The target is a bacterial thioredoxin domain-containing protein: MNAPYETAQPSRAELDALRGPTLVEFGTNWCGICKAAQPLIGEALAEAPTLRHLKVEDGSGRPLGRSFGVKLWPTLIFLRDGREIARLVRPDSAAAIRDQLAQLGGGAA

The starting design is a 70-residue minibinder: GDPEEDEREFRARYSAAFRRRIRRLINEYVPGASPETRNMAKEIAVYGSDDPESAERNIRAFLRRVRAQQ

Computed backbone of the complex, before any changes:
Amino acid sequence: MNAPYETAQPSRAELDALRGPTLVEFGTNWCGICKAAQPLIGEALAEAPTLRHLKVEDGSGRPLGRSFGVKLWPTLIFLRDGREIARLVRPDSAAAIRDQLAQLGGGAA
Amino acid sequence: GDPEEDEREFRARYSAAFRRRIRRLINEYVPGASPETRNMAKEIAVYGSDDPESAERNIRAFLRRVRAQQ
Repeated sequence: MNAPYETAQPSRAELDALRGPTLVEFGTNWCGICKAAQPLIGEALAEAPTLRHLKVEDGSGRPLGRSFGVKLWPTLIFLRDGREIARLVRPDSAAAIRDQLAQLGGGAA
Repeated sequence: GDPEEDEREFRARYSAAFRRRIRRLINEYVPGASPETRNMAKEIAVYGSDDPESAERNIRAFLRRVRAQQ
């Protein structure tokens, strides 16, 4: 079962300070494309069960998504040590997501 | 998003008839809806939907939730 996108959100500074790999997923609970992507995201994340995964609601008055320039839902932002190393907009395969997860984990770990 | 950009995109992608239908829907579900609620409906149509039918479906789900929270 996929968790809902949260209305409570960290500040950009809090995200920038995170260590290690993080996936930040922007979207809304009312978004049909977001809903369609959930099985793909879930399939990919099954291979990275300990990954920090933040589902953040985006929209009017939501500063975090704006700080990343999010314009379409869902948008997946892959952070390492608080720095964006990649993003996927409206992913259409679990393989595309897994490839990015491999890049995220492929650092000097 | 930027409310002016969201409005511009909403008008570019959706017919006047559809936009009027959505305004009526908002007024029906959430009389006196805030500017934030109205803009979220536009954002759902623009960023989270591919066509008018899916946009209306998504907007109805959002409006039901807003109404339930009143």

The site consists mostly of loops. On the target, W30, C31, G32 and I33 form one stretch, K71, L72 and W73 another, and G59, S60 and R90 complete the surface. The binder approaches mainly with helix 3, where E43, I44, Y47 and G48 meet the target, while helix 4 lays N58, F62 and R65 against target W30.

All structures and outcomes described here are computed, and none comes from a binding experiment. Each step makes substitutions in the incumbent, the best design so far, and these are carried forward only if the variant scores above it.

Step 1 makes T37→V + R65→E, and the variant scores about level with the incumbent, which stays. Binder position 37, in helix 3, has no lasting contact with the target as either residue. In helix 4, glutamate 65 lies against target W30 as arginine did, suggesting that this contact needs no particular charge.

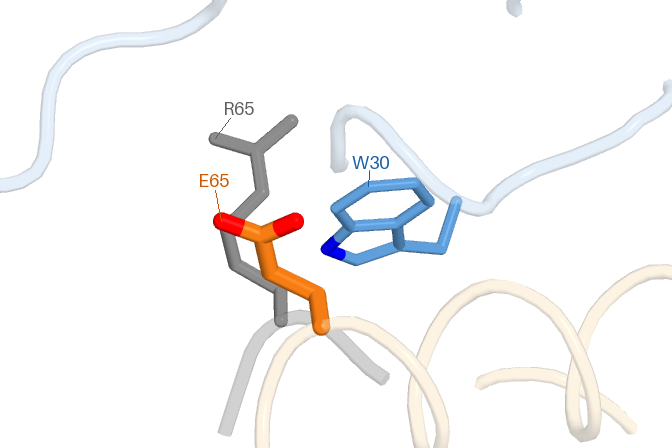
R65→E beside target W30, with the old side chain in gray, the new one in orange and the target residue in blue. Here and below, any dashes link polar atoms that lie close in one sampled model; some don't hold up in repeat predictions, and the text doesn't count them.

In step 2, E43→R is predicted to weaken binding. The binder's glutamate rests against target G59, S60 and W73 and hydrogen-bonds to the S60 backbone. With arginine, the binder cannot be placed reliably. A plausible reason is that a carboxylate can accept a hydrogen bond from a backbone amide, whereas the longer, positive arginine cannot.

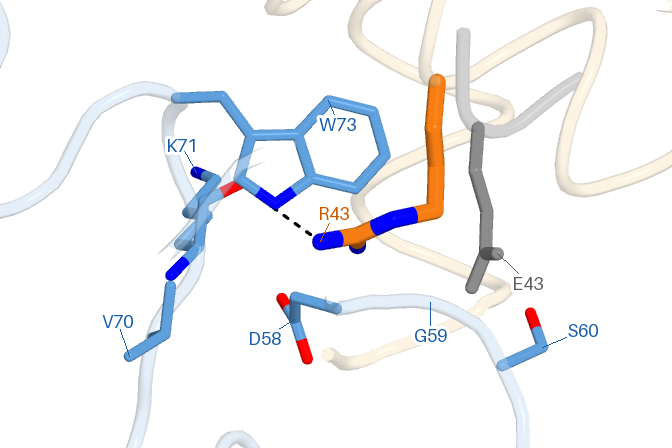
E43→R among target residues including G59, S60 and W73.

Step 3, E5→R + D50→L, scores below the incumbent. Binder E5, in helix 1, forms a salt bridge with target K71, and binder D50, in the loop after helix 3, pairs with target R90 and touches I33. The variant gives up both acids and has no dependable pose. Either loss could be responsible.

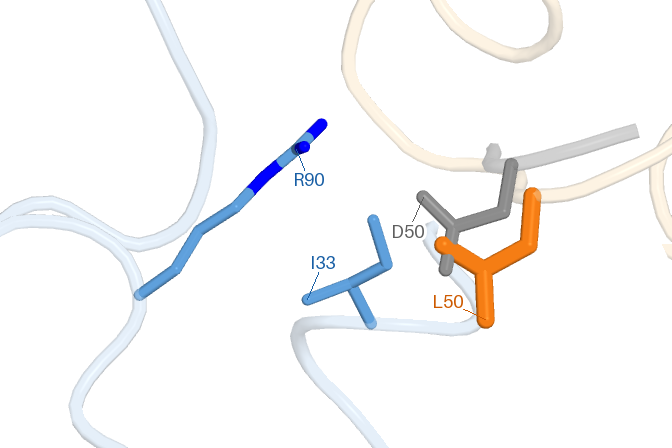
D50→L with target I33 and R90.

With Y47→M in step 4, the modelled interaction gets stronger, and the substitution is kept. The backbone at this helix 3 position still hydrogen-bonds to target W73 and R90. The side chain stays against target K71 and W73 but exchanges L72 for V70, so flexible methionine may fit this surface better than a rigid ring. Elsewhere, binder M40 reaches target T28, while binder D50 and N58 lose touch with target I33 and W30, respectively.

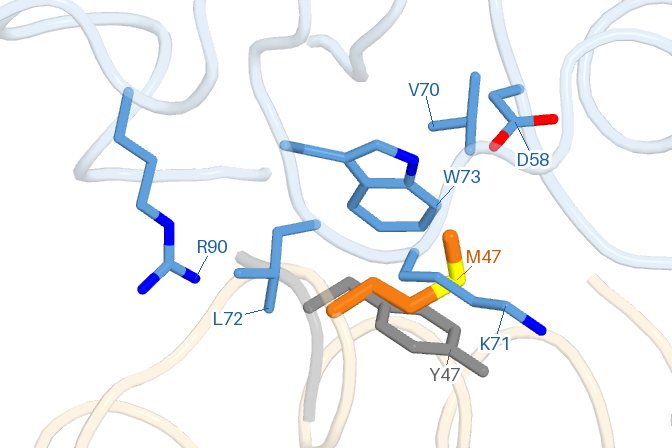
Y47→M with target V70, K71, L72, W73 and R90.

Step 5 introduces G1→R, which is predicted to bind worse. The binder's terminal glycine only grazes target G59, S60 and R66. Arginine puts a positive charge near target K71, making repulsion a likely cause, and the contact between binder M40 and target T28 also disappears.

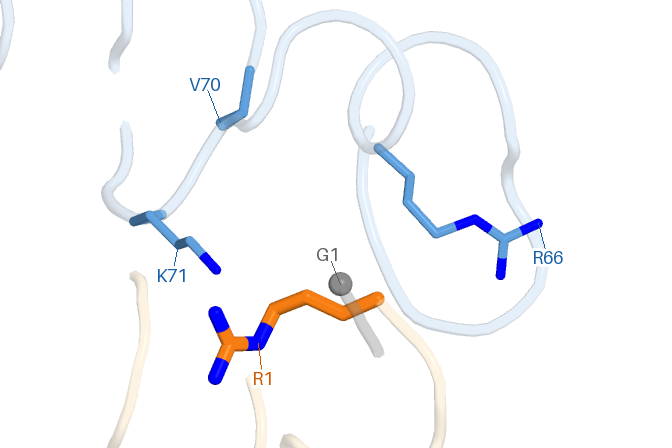
G1→R near target R66, V70 and K71.

In step 6, M40→R + F62→Y scores above the incumbent and replaces it. In helix 3, methionine 40 simply leaned on target T28 and W30. Arginine instead forms a salt bridge with target E57 and hydrogen-bonds to T28 and the D58 backbone. In helix 4, tyrosine 62 covers target W30 as phenylalanine did, and binder N58 gains a hydrogen bond to the backbone of target G32. The arginine network is an attractive explanation, although this step cannot separate the substitutions.

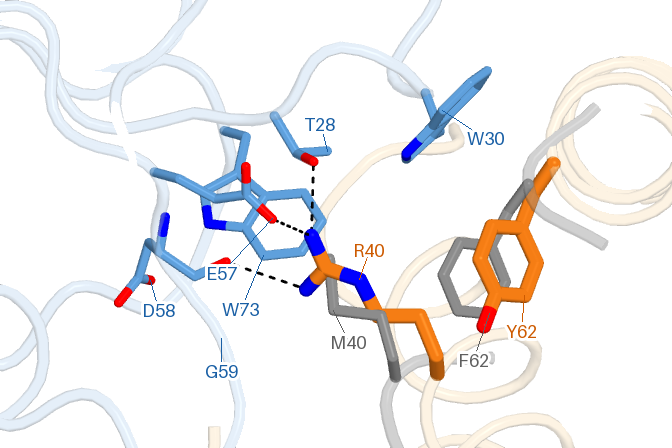
M40→R + F62→Y with target residues including T28, W30, E57 and D58.

Step 7 tries G1→Y, and the modelled interaction gets weaker. In the incumbent, the glycine backbone now hydrogen-bonds to target R66; tyrosine trades that bond for contact with target S60. Since arginine also fared worse here, the binder's terminus may have little use for a large side chain.

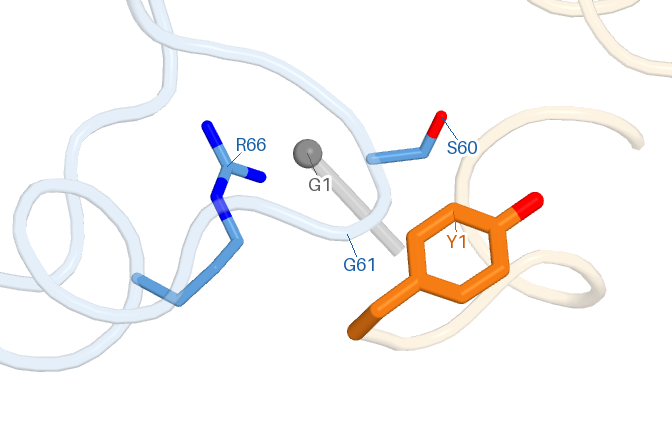
G1→Y near target S60, G61 and R66, with the old binder laid onto the new pose.

D2→E + N39→S, in step 8, leaves predicted binding essentially unchanged and is not adopted. Either acid at binder position 2 merely brushes target R66, and position 39 in helix 3 has no persistent partner before or after.

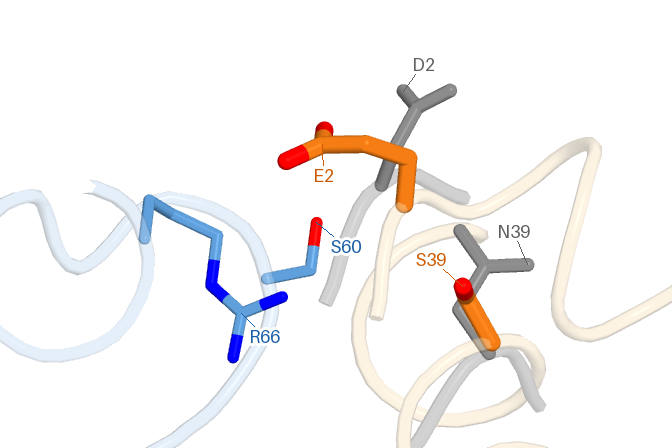
D2→E + N39→S with target S60 and R66.

Step 9 combines M47→R + S49→D; the variant is predicted to bind better and becomes the incumbent. Arginine 47 preserves the backbone hydrogen bonds and the contact with target W73, but leaves V70 and K71. In the adjoining binder loop, serine 49 hardly engaged the target, whereas aspartate hydrogen-bonds to the backbone of target G32. Binder G48 also gains backbone hydrogen bonds to target G32 and I33. These residues begin a helix, where exposed amides generally welcome an acid, so aspartate may be the source of the gain.

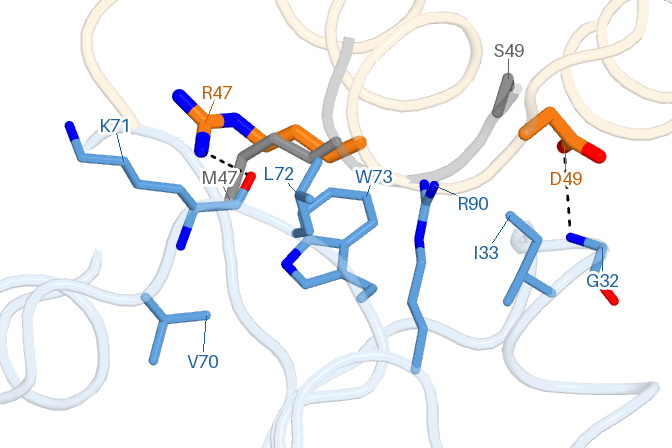
M47→R + S49→D with target residues including G32, I33, K71 and W73.

In step 10, Y62→E scores far below the incumbent. The binder's tyrosine lay against target W30, and with glutamate no convincing complex emerges. A small, charged group is probably a poor substitute for an aromatic ring over the indole.

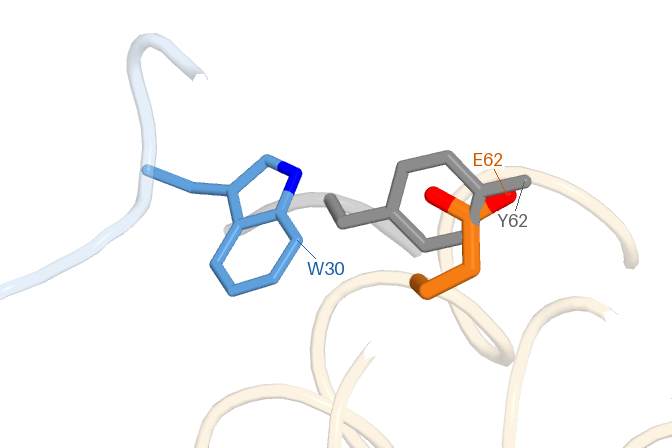
Y62→E beside target W30.

Step 11, D2→E + R47→M, is predicted to strengthen binding, and both substitutions are retained. Binder D2 had no stable partner, but the longer glutamate lies along target R66 and forms a salt bridge with it. Methionine 47 recovers contact with target K71, where arginine's positive charge may have been unwelcome. Binder N58 also gains a hydrogen bond to the backbone of target C31. Because D2→E brought no gain alongside N39→S in step 8, its value may depend on context.

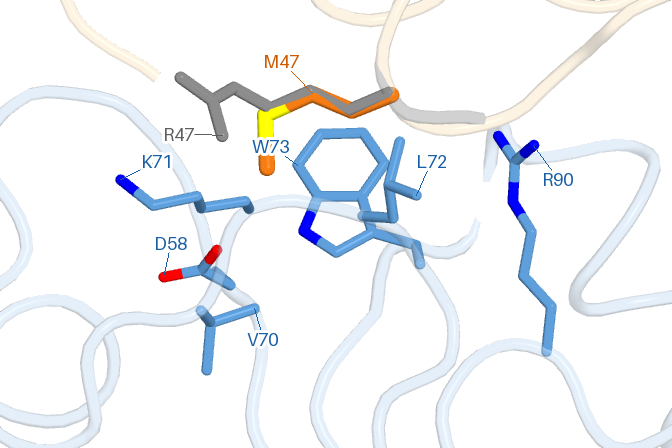
R47→M with target residues including K71, W73 and R90.

With E2→Q + D50→S in step 12, the modelled interaction gets much weaker. The salt bridges from binder E2 to target R66 and from binder D50 to target R90 both vanish, leaving only glancing contacts. As in step 3, removing acids that face basic target residues appears costly, though the share of each is unknown.

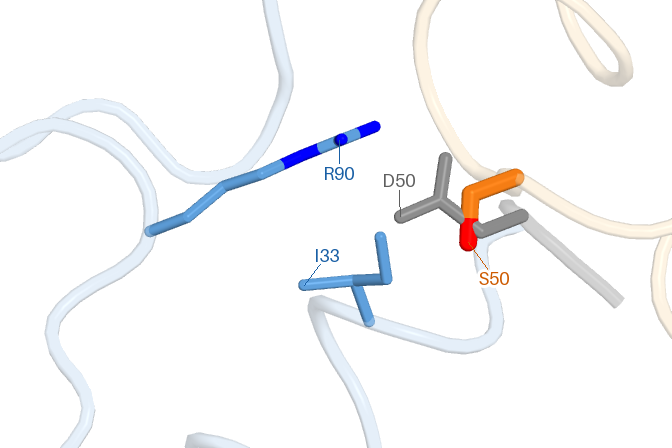
D50→S with target I33 and R90.

Step 13 makes R40→K + A61→M, which is predicted to bind far worse. Lysine keeps the charge but settles against target W30, abandoning arginine's bonds to T28, E57 and D58. Position 61, in binder helix 4, makes little contact as either residue. The likely lesson is that arginine's broad guanidinium group links partners that a lysine amine cannot, although methionine may add to the loss.

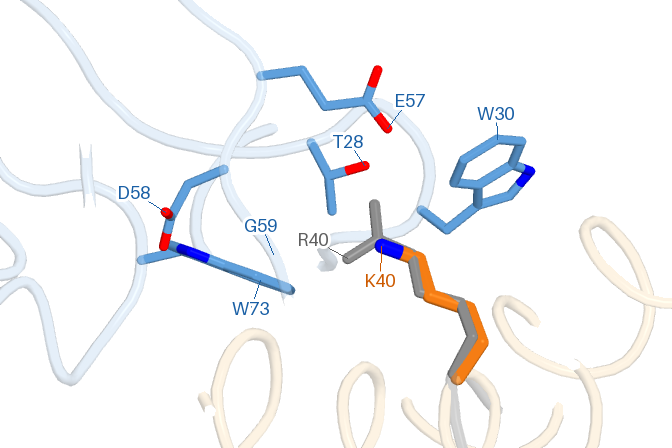
R40→K with target residues including T28, W30, E57 and D58.

In step 14, E43→F + M47→H scores far below the incumbent. Both original side chains touch target W73 from helix 3, and the variant's placement is too uncertain to interpret. Phenylalanine cannot reproduce glutamate's hydrogen bond to target S60, and histidine is more polar and less pliable than methionine; either could matter.

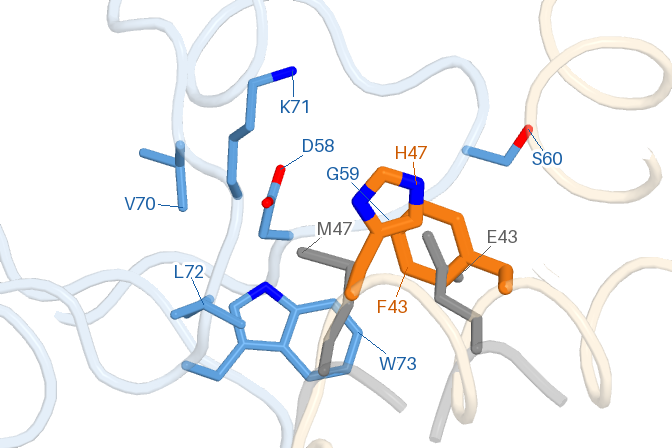
E43→F + M47→H with target residues including G59, S60, K71 and W73.

E2→D + M47→I, in step 15, is predicted to weaken binding sharply. No reliable pose remains to show why. The shorter acid may fall short of target R66, but earlier incumbents tolerated aspartate here. Suspicion therefore falls more on isoleucine, whose branched shape may not fit against target K71 and W73.

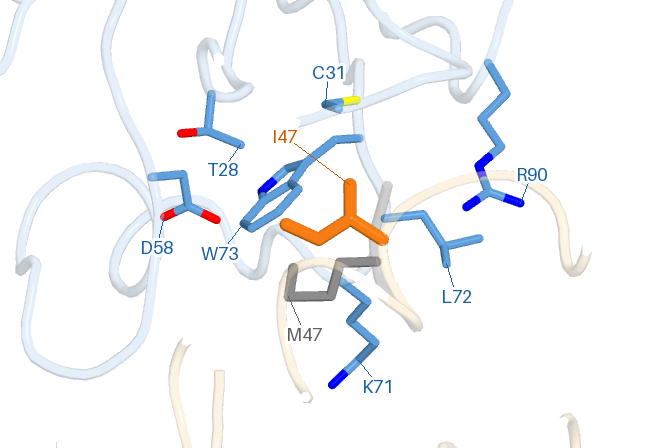
M47→I near target K71, L72 and W73, with the variant laid onto the earlier design's pose.

Step 16 tests N58→W, which roughly ties with the incumbent and is set aside. The binder's asparagine touches target W30 and C31 and hydrogen-bonds to K35 and the C31 backbone. Tryptophan spreads over target W30, G32 and K35, and its larger surface perhaps offsets the lost hydrogen bonds.

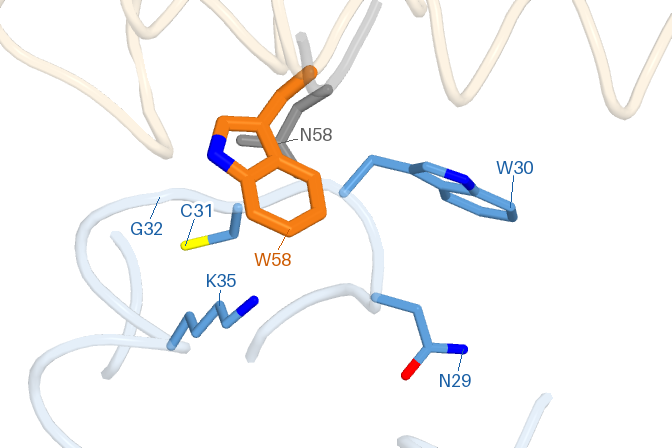
N58→W with target W30, C31, G32 and K35.

In step 17, D49→S + A61→W is predicted to bind worse. Tryptophan 61 makes new contact with target N29 and W30. Serine 49, however, loses the hydrogen bond to target G32, and the backbone bonds from binder G48 to target G32 and I33 go too. This mirrors step 9 and supports the inference that aspartate holds this loop against the target.

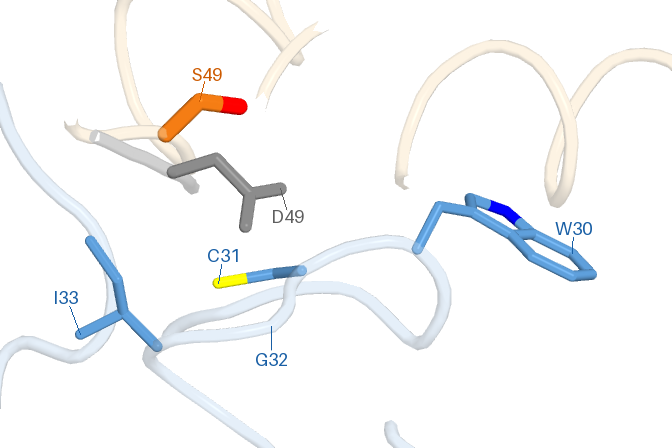
D49→S with target W30, C31, G32 and I33.

Step 18 introduces N58→H + Y62→R, and the modelled interaction gets far weaker. Both helix 4 positions contacted target W30, and the variant finds no well-defined arrangement. Since position 58 accepted tryptophan while position 62 did not accept glutamate, loss of the aromatic ring at 62 is the likelier cause.

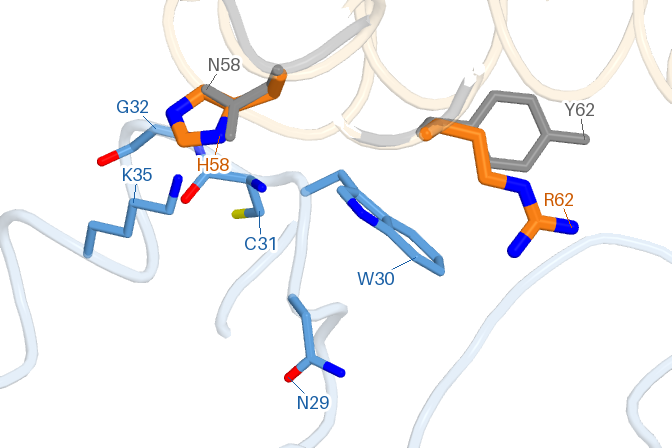
N58→H + Y62→R near target W30, C31 and K35, with the variant laid onto the earlier design's pose.

In step 19, E43→R + N58→S scores far below the incumbent. The variant, which cannot be positioned with confidence, lacks both the glutamate that bonded to target S60 and the asparagine that bonded to target C31 and K35. E43→R was unfavorable alone in step 2, and the shorter serine may compound the damage.

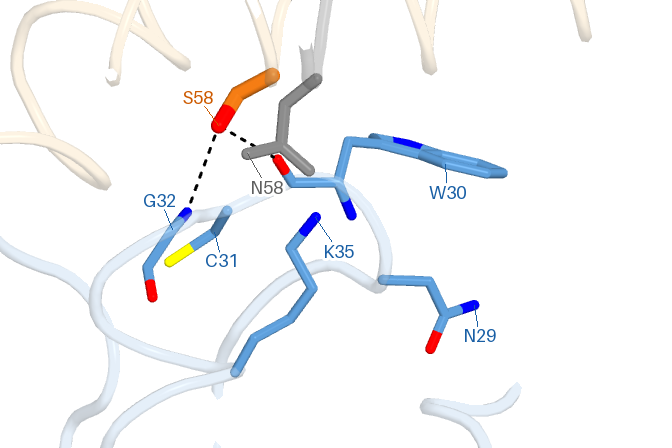
N58→S with target W30, C31, G32 and K35.

The best design overall is the one made in step 11. It carries D2→E + M40→R + Y47→M + S49→D + F62→Y, scores far above the starting design and has a confidently predicted interface.

Its sequence is: GEPEEDEREFRARYSAAFRRRIRRLINEYVPGASPETRNRAKEIAVMGDDDPESAERNIRAYLRRVRAQQ

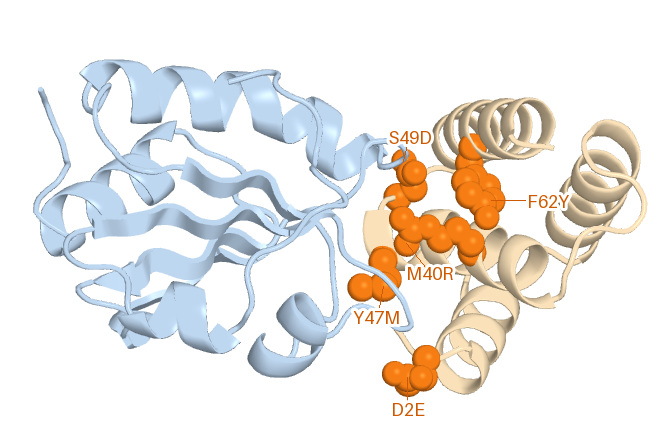
The whole final complex, with the target in pale blue, the binder in pale orange and the side chains that differ from the start as orange spheres.

For this target, the predictions favor a binder whose helix 3 carries arginine at 40 for target T28, E57 and D58, glutamate at 43 for the backbone of target S60, and flexible methionine at 47 against target K71 and W73. Just beyond, binder G48 and D49 engage the target backbone at G32 and I33. Target W30 is best met by an aromatic residue at binder position 62, with binder I44 alongside, and acids at binder positions 2 and 50 complement target R66 and R90. Binder positions 37, 39, 58 and 65 appear to allow some freedom.

The predictions disfavor bulky residues at binder position 1, arginine at 43 and charged replacements for the ring at 62. On the less direct evidence of paired substitutions, they also argue against lysine at 40, histidine or isoleucine at 47, and removal of the acids at 2, 49 and 50.